User: The target is the bacterial RNA polymerase sigma factor SigM: MTNEELQIKLAALSNGDKTAFEEIYKHLNKPMYTIILRITQDKALSEDILQEVFIKLYKSPPKPPIRKPRAYIFQIVRNLAIDSVRKRPQFADLKSIEDIVYLPTDDFSQKMDIDHAMKTLPLQECQIVSLRINGQLKFREIAGMMDIPLGTVLWKYQKAVGRLRSILSGGAI

The starting design is a 72-residue minibinder: SRFSRAKLARALADMKELARSDDFKEFFRNLDEYDQRSFFREYLDYFDDDDDDDVDDDEFEEAYDAFMEYLA

Predicted starting complex, target first:
Amino acid sequence: MTNEELQIKLAALSNGDKTAFEEIYKHLNKPMYTIILRITQDKALSEDILQEVFIKLYKSPPKPPIRKPRAYIFQIVRNLAIDSVRKRPQFADLKSIEDIVYLPTDDFSQKMDIDHAMKTLPLQECQIVSLRINGQLKFREIAGMMDIPLGTVLWKYQKAVGRLRSILSGGAI
Amino acid sequence: SRFSRAKLARALADMKELARSDDFKEFFRNLDEYDQRSFFREYLDYFDDDDDDDVDDDEFEEAYDAFMEYLA
């Protein structure tokens, strides 16, 4: 689904077109869920957040024209997921959750799948990779969404991809 | 053009600012030359997403050499 097609579907949604809602869901539900789950690491919560995203889109559709419709949608996705993690008691005293690592390890002696490897990244880097690959966002859109400089996004992306490549090849010894 | 040179100068200045980070310097210096060049070209190409003009090869080499001298 192109940005132009998505813009048309979002405009149709604001006019009550149920077909537009179903088409957005069909194309975006999987990448949305993937990004939410990587942020929350909680399947039940991620299902609830995915539902909340679509309720927001249905009840409060953006006014056309929408110049960056994919970035608009995934900003809602990210914001809801991040807010849910920030509210957890174990993170209540942190200034930022962006440095959280769900699976801290330096042990690459066994090959692990991509979902496992993503847990080894700081949450900031995990978001950048997931928004780029699964969200299909431009790096500048990710930078604006996360309020970090473009150079930092590019740096952290390449750093994270390098680590993932190392982890995924590490089963050799 | 004057716009292309101004954009290039802003991108180089922004990347020099990033390079004040010791963590970034360690990351970048551990890349091989091919990956250093690839990173730098991708950075220039994406620095202003609203402008799809590719950086000219001569302009790229000039900016890359200036950046590598800054890191030295």

Where do they meet?

Reply: The site is mostly helical, taking in the target's Phe139, Arg140 and the stretch from Leu150 to Lys159. The binder's first two helices gather around target Trp155, while its third reaches across Gln158 and Leu154 toward Arg140. All structures here are computed rather than measured, and each change in binding reflects how a prediction model scores that mutant's interface. Each mutant is compared with the reference, the best design so far.

User: What does Phe27 to Met do in the binder's helix 2?

Reply: It is inferior by the score. Phe27 lies against the target's Trp155, Gln158 and Lys159, and with Met the model finds no reliable pose. A flexible chain probably cannot replace the ring's broad face.

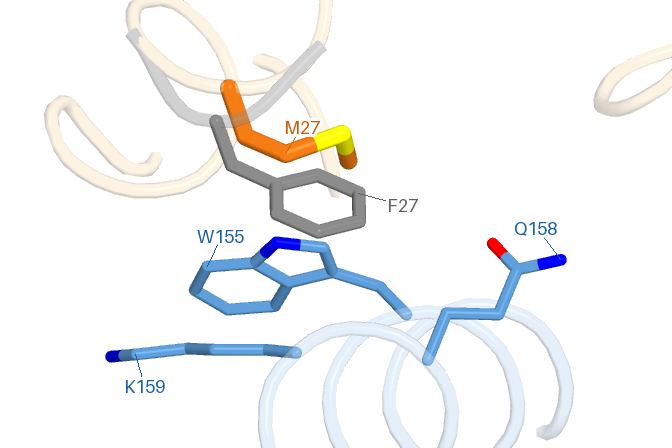
Phe27 to Met beside Trp155, Gln158 and Lys159, with the old side chain gray, the new one orange and target residues blue. Dashes in these pictures mark polar contacts in a single prediction; the text follows the consensus of the predictions, so the two can differ.

User: And Glu42 to Leu, in helix 3?

Reply: This mutant scores as inferior. Glu42 hydrogen-bonds to target Gln158, which leucine's side chain cannot do, and the binder's placement becomes uncertain.

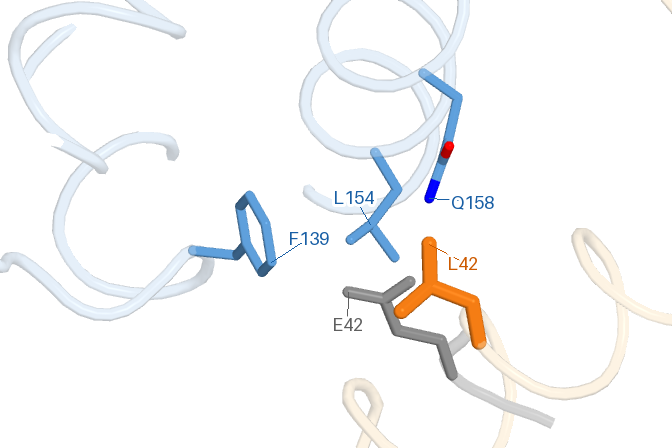
Glu42 to Leu with target Phe139, Leu154 and Gln158.

User: How about Asp48 to Ile, in the loop after that helix?

Reply: The score rates it inferior. Asp48 only grazes target Arg140, so contacts hardly explain why the mutant lacks a dependable pose. Losing a negative charge near the arginine may matter.

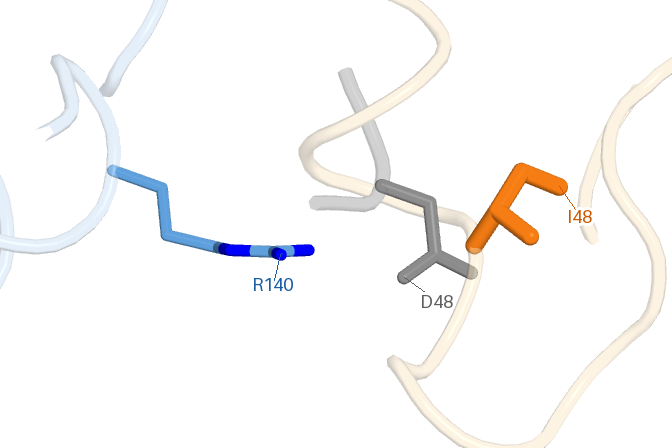
Asp48 to Ile near target Arg140.

User: What about Asp23 to Ser, in helix 2?

Reply: It is inferior to the reference. Asp23 rests on target Trp155, and the smaller serine, perhaps covering less of that ring, yields no convincing complex.

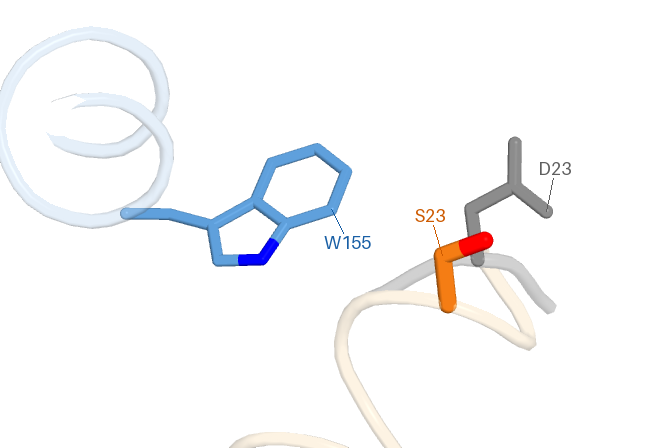
Asp23 to Ser beside target Trp155.

User: And its neighbour, Phe24 to Trp?

Reply: By the score, that is inferior. Phe24 also presses on target Trp155, and the mutant cannot be placed reliably. The double ring may be too bulky here.

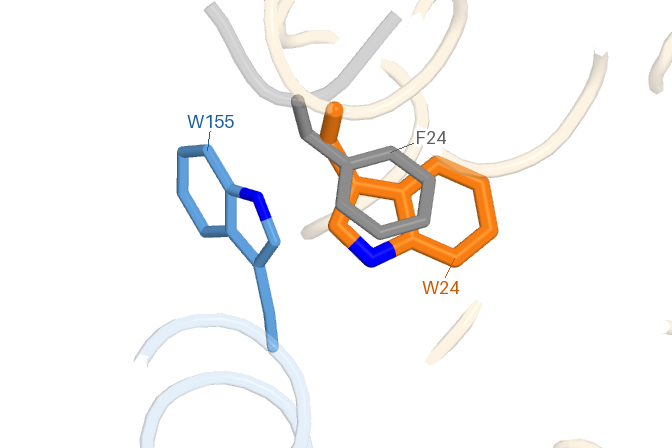
Phe24 to Trp beside target Trp155.

User: What happens with Tyr43 to Glu, in helix 3?

Reply: The result is inferior. Tyr43 covers the target's Gly151 and Leu154, and Glu leaves the pose in doubt. A charge is probably ill suited to this nonpolar patch.

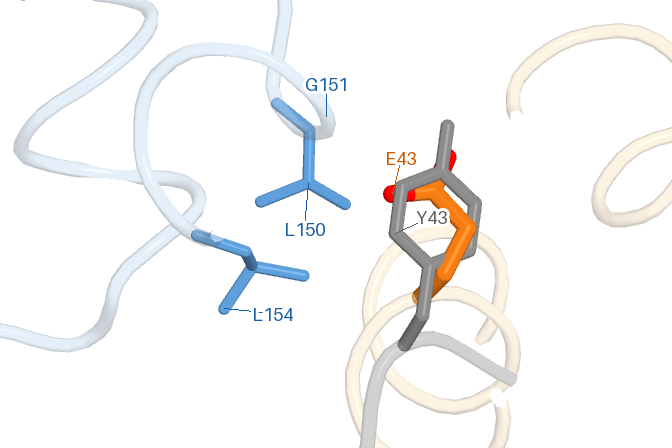
Tyr43 to Glu, laid onto the earlier pose, with target Leu150, Gly151 and Leu154.

User: And Asp49 to Glu, in the loop?

Reply: It is far superior by the score and becomes the reference. Asp49 forms a salt bridge with target Arg140. Glu49 instead pairs with Arg132, leans on Lys138 and hydrogen-bonds to the backbone of Phe139, so one extra methylene seems to bring new partners within reach. Elsewhere, binder Tyr46 gains contact with target Leu154, while Glu42 loses its hydrogen bond to Gln158.

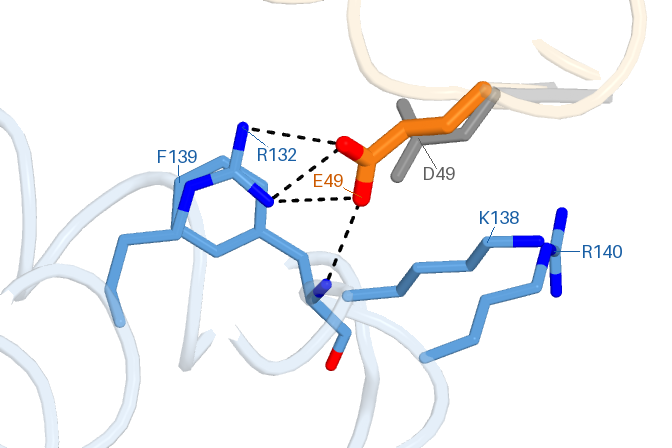
Asp49 to Glu, with the old binder laid onto the new pose, near target Arg132, Lys138, Phe139 and Arg140.

User: With Glu49 in place, what does Tyr43 to Phe do?

Reply: That mutant is far inferior. Phe keeps the packing on target Gly151 and Leu154, and binder Glu42 even regains its hydrogen bond. The contacts do not explain the drop, though it suggests the hydroxyl matters.

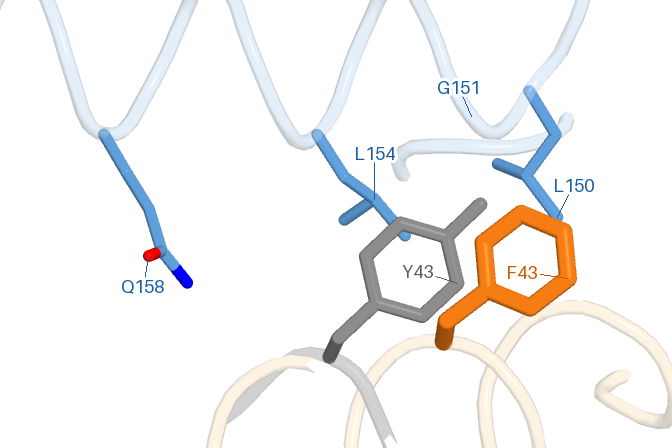
Tyr43 to Phe with target Leu150, Gly151, Leu154 and Gln158.

User: And Ser21 to Pro, between helices 1 and 2?

Reply: It is inferior by a wide margin. Ser21 only brushes target Trp155, yet the mutant has no trustworthy pose. Proline may bend the loop in a way that displaces the flanking helices.

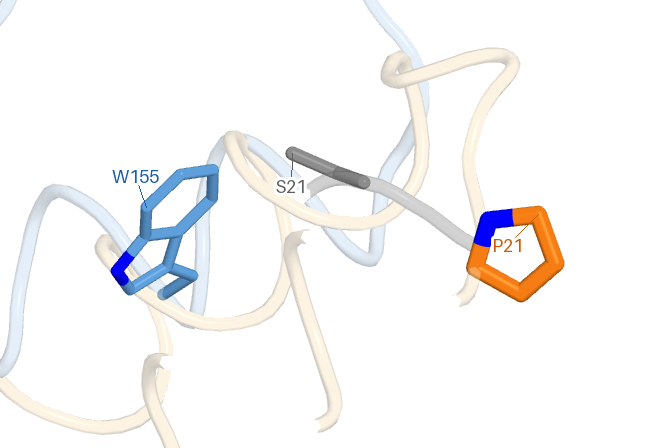
Ser21 to Pro, laid onto the earlier pose, near target Trp155.

User: How does Glu42 to Leu fare on this reference?

Reply: Again the score finds it inferior. Both side chains pack against target Gln158, but binder Phe47 loses touch with target Leu150. Since this reference already lacks the hydrogen bond at 42, that bond alone cannot explain the preference for glutamate.

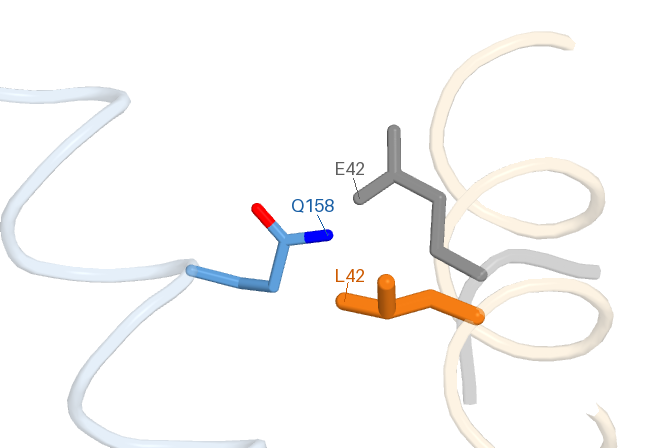
Glu42 to Leu beside target Gln158.

User: What about Phe39 to Tyr, in helix 3?

Reply: It comes out inferior. Tyr keeps the contacts with target Trp155 and Gln158, adds Leu154 and hydrogen-bonds to the backbone of Gly151, while binder Tyr43 picks up Leu150. The added contacts do not account for the decline, but burying a hydroxyl may cost more than its bond returns.

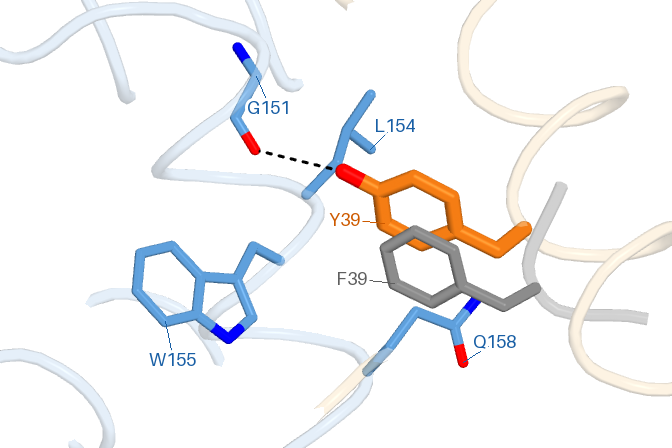
Phe39 to Tyr with target Gly151, Leu154, Trp155 and Gln158.

User: And Phe24 to Tyr?

Reply: The score makes it far inferior. The packing on target Trp155 gives way to an uncertain pose. As Trp also scores lower here, the position seems to tolerate little extra size or polarity.

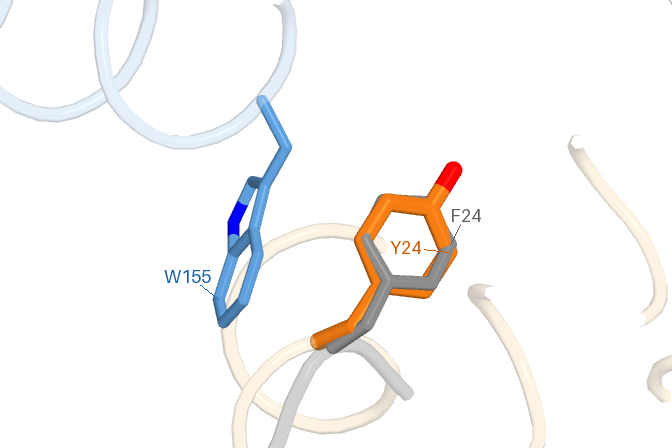
Phe24 to Tyr beside target Trp155.

User: What does Glu49 to Leu do?

Reply: It is far inferior to the reference, and no dependable complex emerges. Leucine's side chain can make neither the salt bridge to target Arg132 nor the hydrogen bond to Phe139's backbone, which likely explains it.

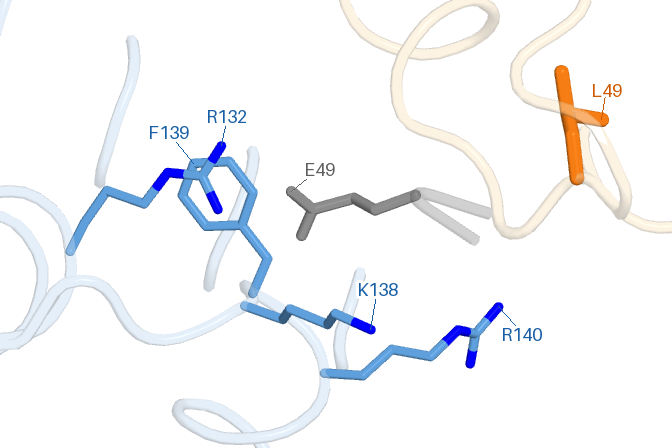
Glu49 to Leu, laid onto the earlier pose, with target Arg132, Lys138, Phe139 and Arg140.

User: And Phe39 to Glu?

Reply: By the score, it is greatly inferior. A charge replaces the ring lying on target Trp155 and Gln158, and the model cannot settle the binder. Together with the Tyr mutant, this suggests position 39 needs to be nonpolar.

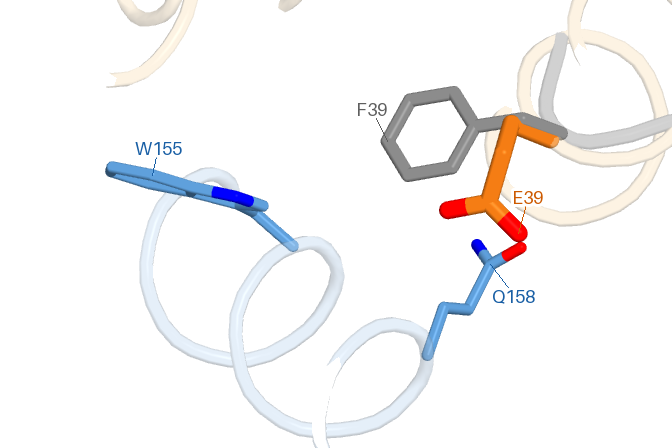
Phe39 to Glu, laid onto the earlier pose, with target Trp155 and Gln158.

User: How about Tyr46 to Pro, in helix 3?

Reply: That scores as far inferior. Tyr46 sits against target Phe139 and Leu154, whereas Pro gives no credible pose. Proline lacks the amide hydrogen a helix needs and probably distorts this one.

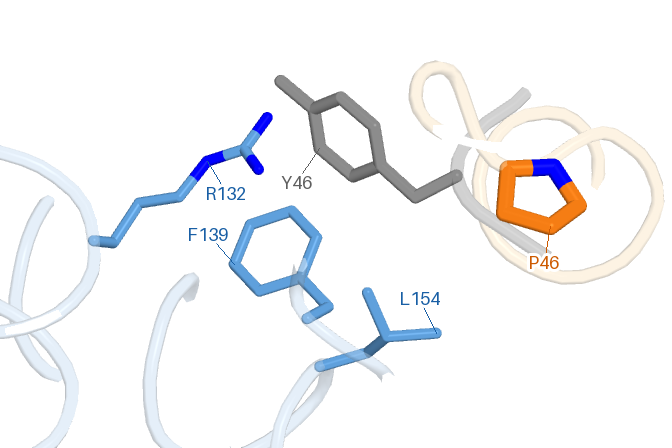
Tyr46 to Pro with target Arg132, Phe139 and Leu154.

User: And Tyr46 to Asn?

Reply: This mutant is far superior by the score and takes over as the reference. Asn46 keeps target Phe139, exchanges Leu154 for Leu150, and the pose shifts. Binder Phe27 now touches Gln158, Phe39 touches Leu154 and Glu42 touches Phe139, while Glu49 loses its links to Arg132, Lys138 and Phe139. A smaller side chain that, unlike proline, leaves the backbone intact may let the helices seat better.

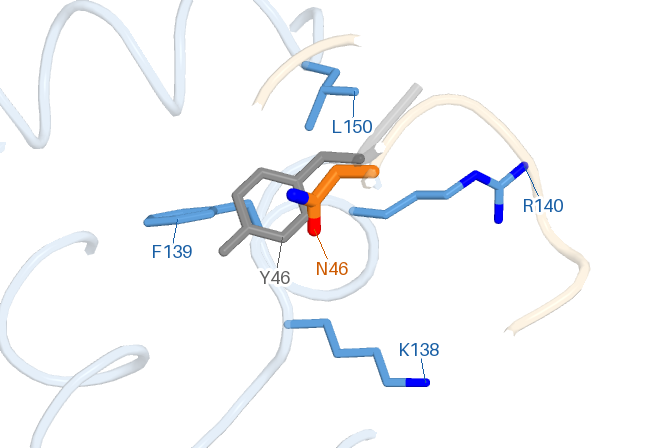
Tyr46 to Asn, with the old binder laid onto the new pose, near target Lys138, Phe139, Arg140 and Leu150.

User: What does Phe27 to Trp do from there?

Reply: It is superior by the score, so it is carried forward. Trp27 meets the same target residues, Trp155, Gln158 and Lys159, plausibly covering them more fully, which fits the lower result for Met. Binder Glu42 trades its Phe139 contact for a hydrogen bond to Gln158, and Glu49 gains a salt bridge with target Lys68.

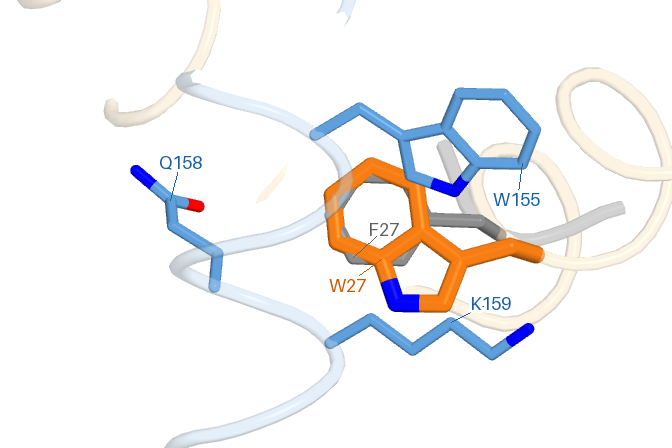
Phe27 to Trp with target Trp155, Gln158 and Lys159.

User: And Leu18 to Ser, in helix 1?

Reply: The score ranks it inferior. Leu18 packs on target Gly151, Thr152 and Trp155. Ser keeps the first two and hydrogen-bonds to Thr152's side chain and backbone, but loses Trp155. Binder Met15 and Ser21 gain contacts, Asn46 loses Leu150, and Glu49 leaves Lys68 and Arg140 for Arg132. The new bonds apparently cannot make up for leucine's nonpolar packing.

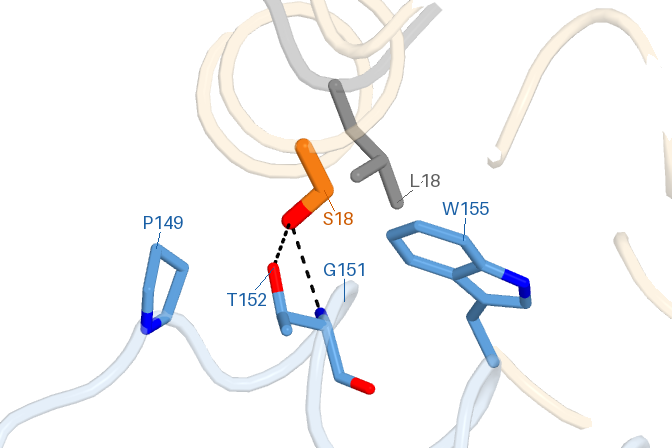
Leu18 to Ser with target Pro149, Gly151, Thr152 and Trp155.

User: Which design is best overall?

Reply: The one carrying Asp49 to Glu, Tyr46 to Asn and Phe27 to Trp. It is far superior to the start by the score, and its interface is predicted with confidence: SRFSRAKLARALADMKELARSDDFKEWFRNLDEYDQRSFFREYLDNFDEDDDDDVDDDEFEEAYDAFMEYLA

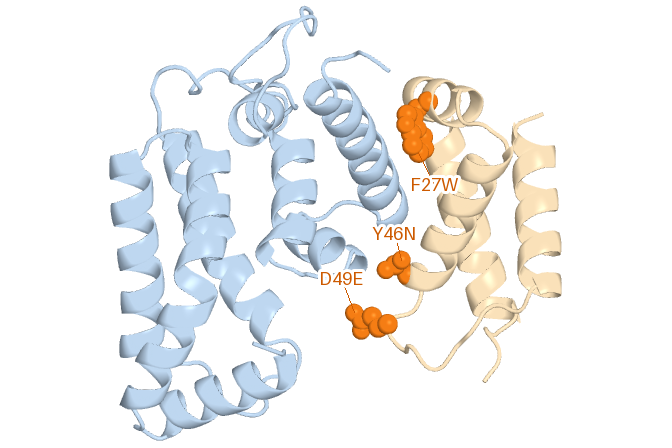
The final complex, with the target pale blue, the binder pale orange and the side chains that differ from the start as orange spheres.

User: What does this target want from a binder?

Reply: The predictions favor a largely nonpolar cluster around target Trp155, made of binder Leu18, Phe24, Phe39 and a large aromatic, Trp, at 27, with Asp23 alongside. In helix 3 they favor Glu42 by target Gln158, Tyr43 over Leu150 and Gly151, and a compact Asn46 against Phe139 and Leu150. Binder Phe47, never varied, packs on Leu150 and hydrogen-bonds to Arg140 through the backbone. The loop does best with acids, Asp48 and the longer Glu49, whose basic partner varies with the pose.

The predictions disfavor proline at 21 or 46, serine at 18 or 23, bigger rings at 24, polar groups at 39, Phe or Glu at 43, and hydrophobic replacements for the acids at 42, 48 and 49. An added hydrogen bond does not by itself mean better predicted binding.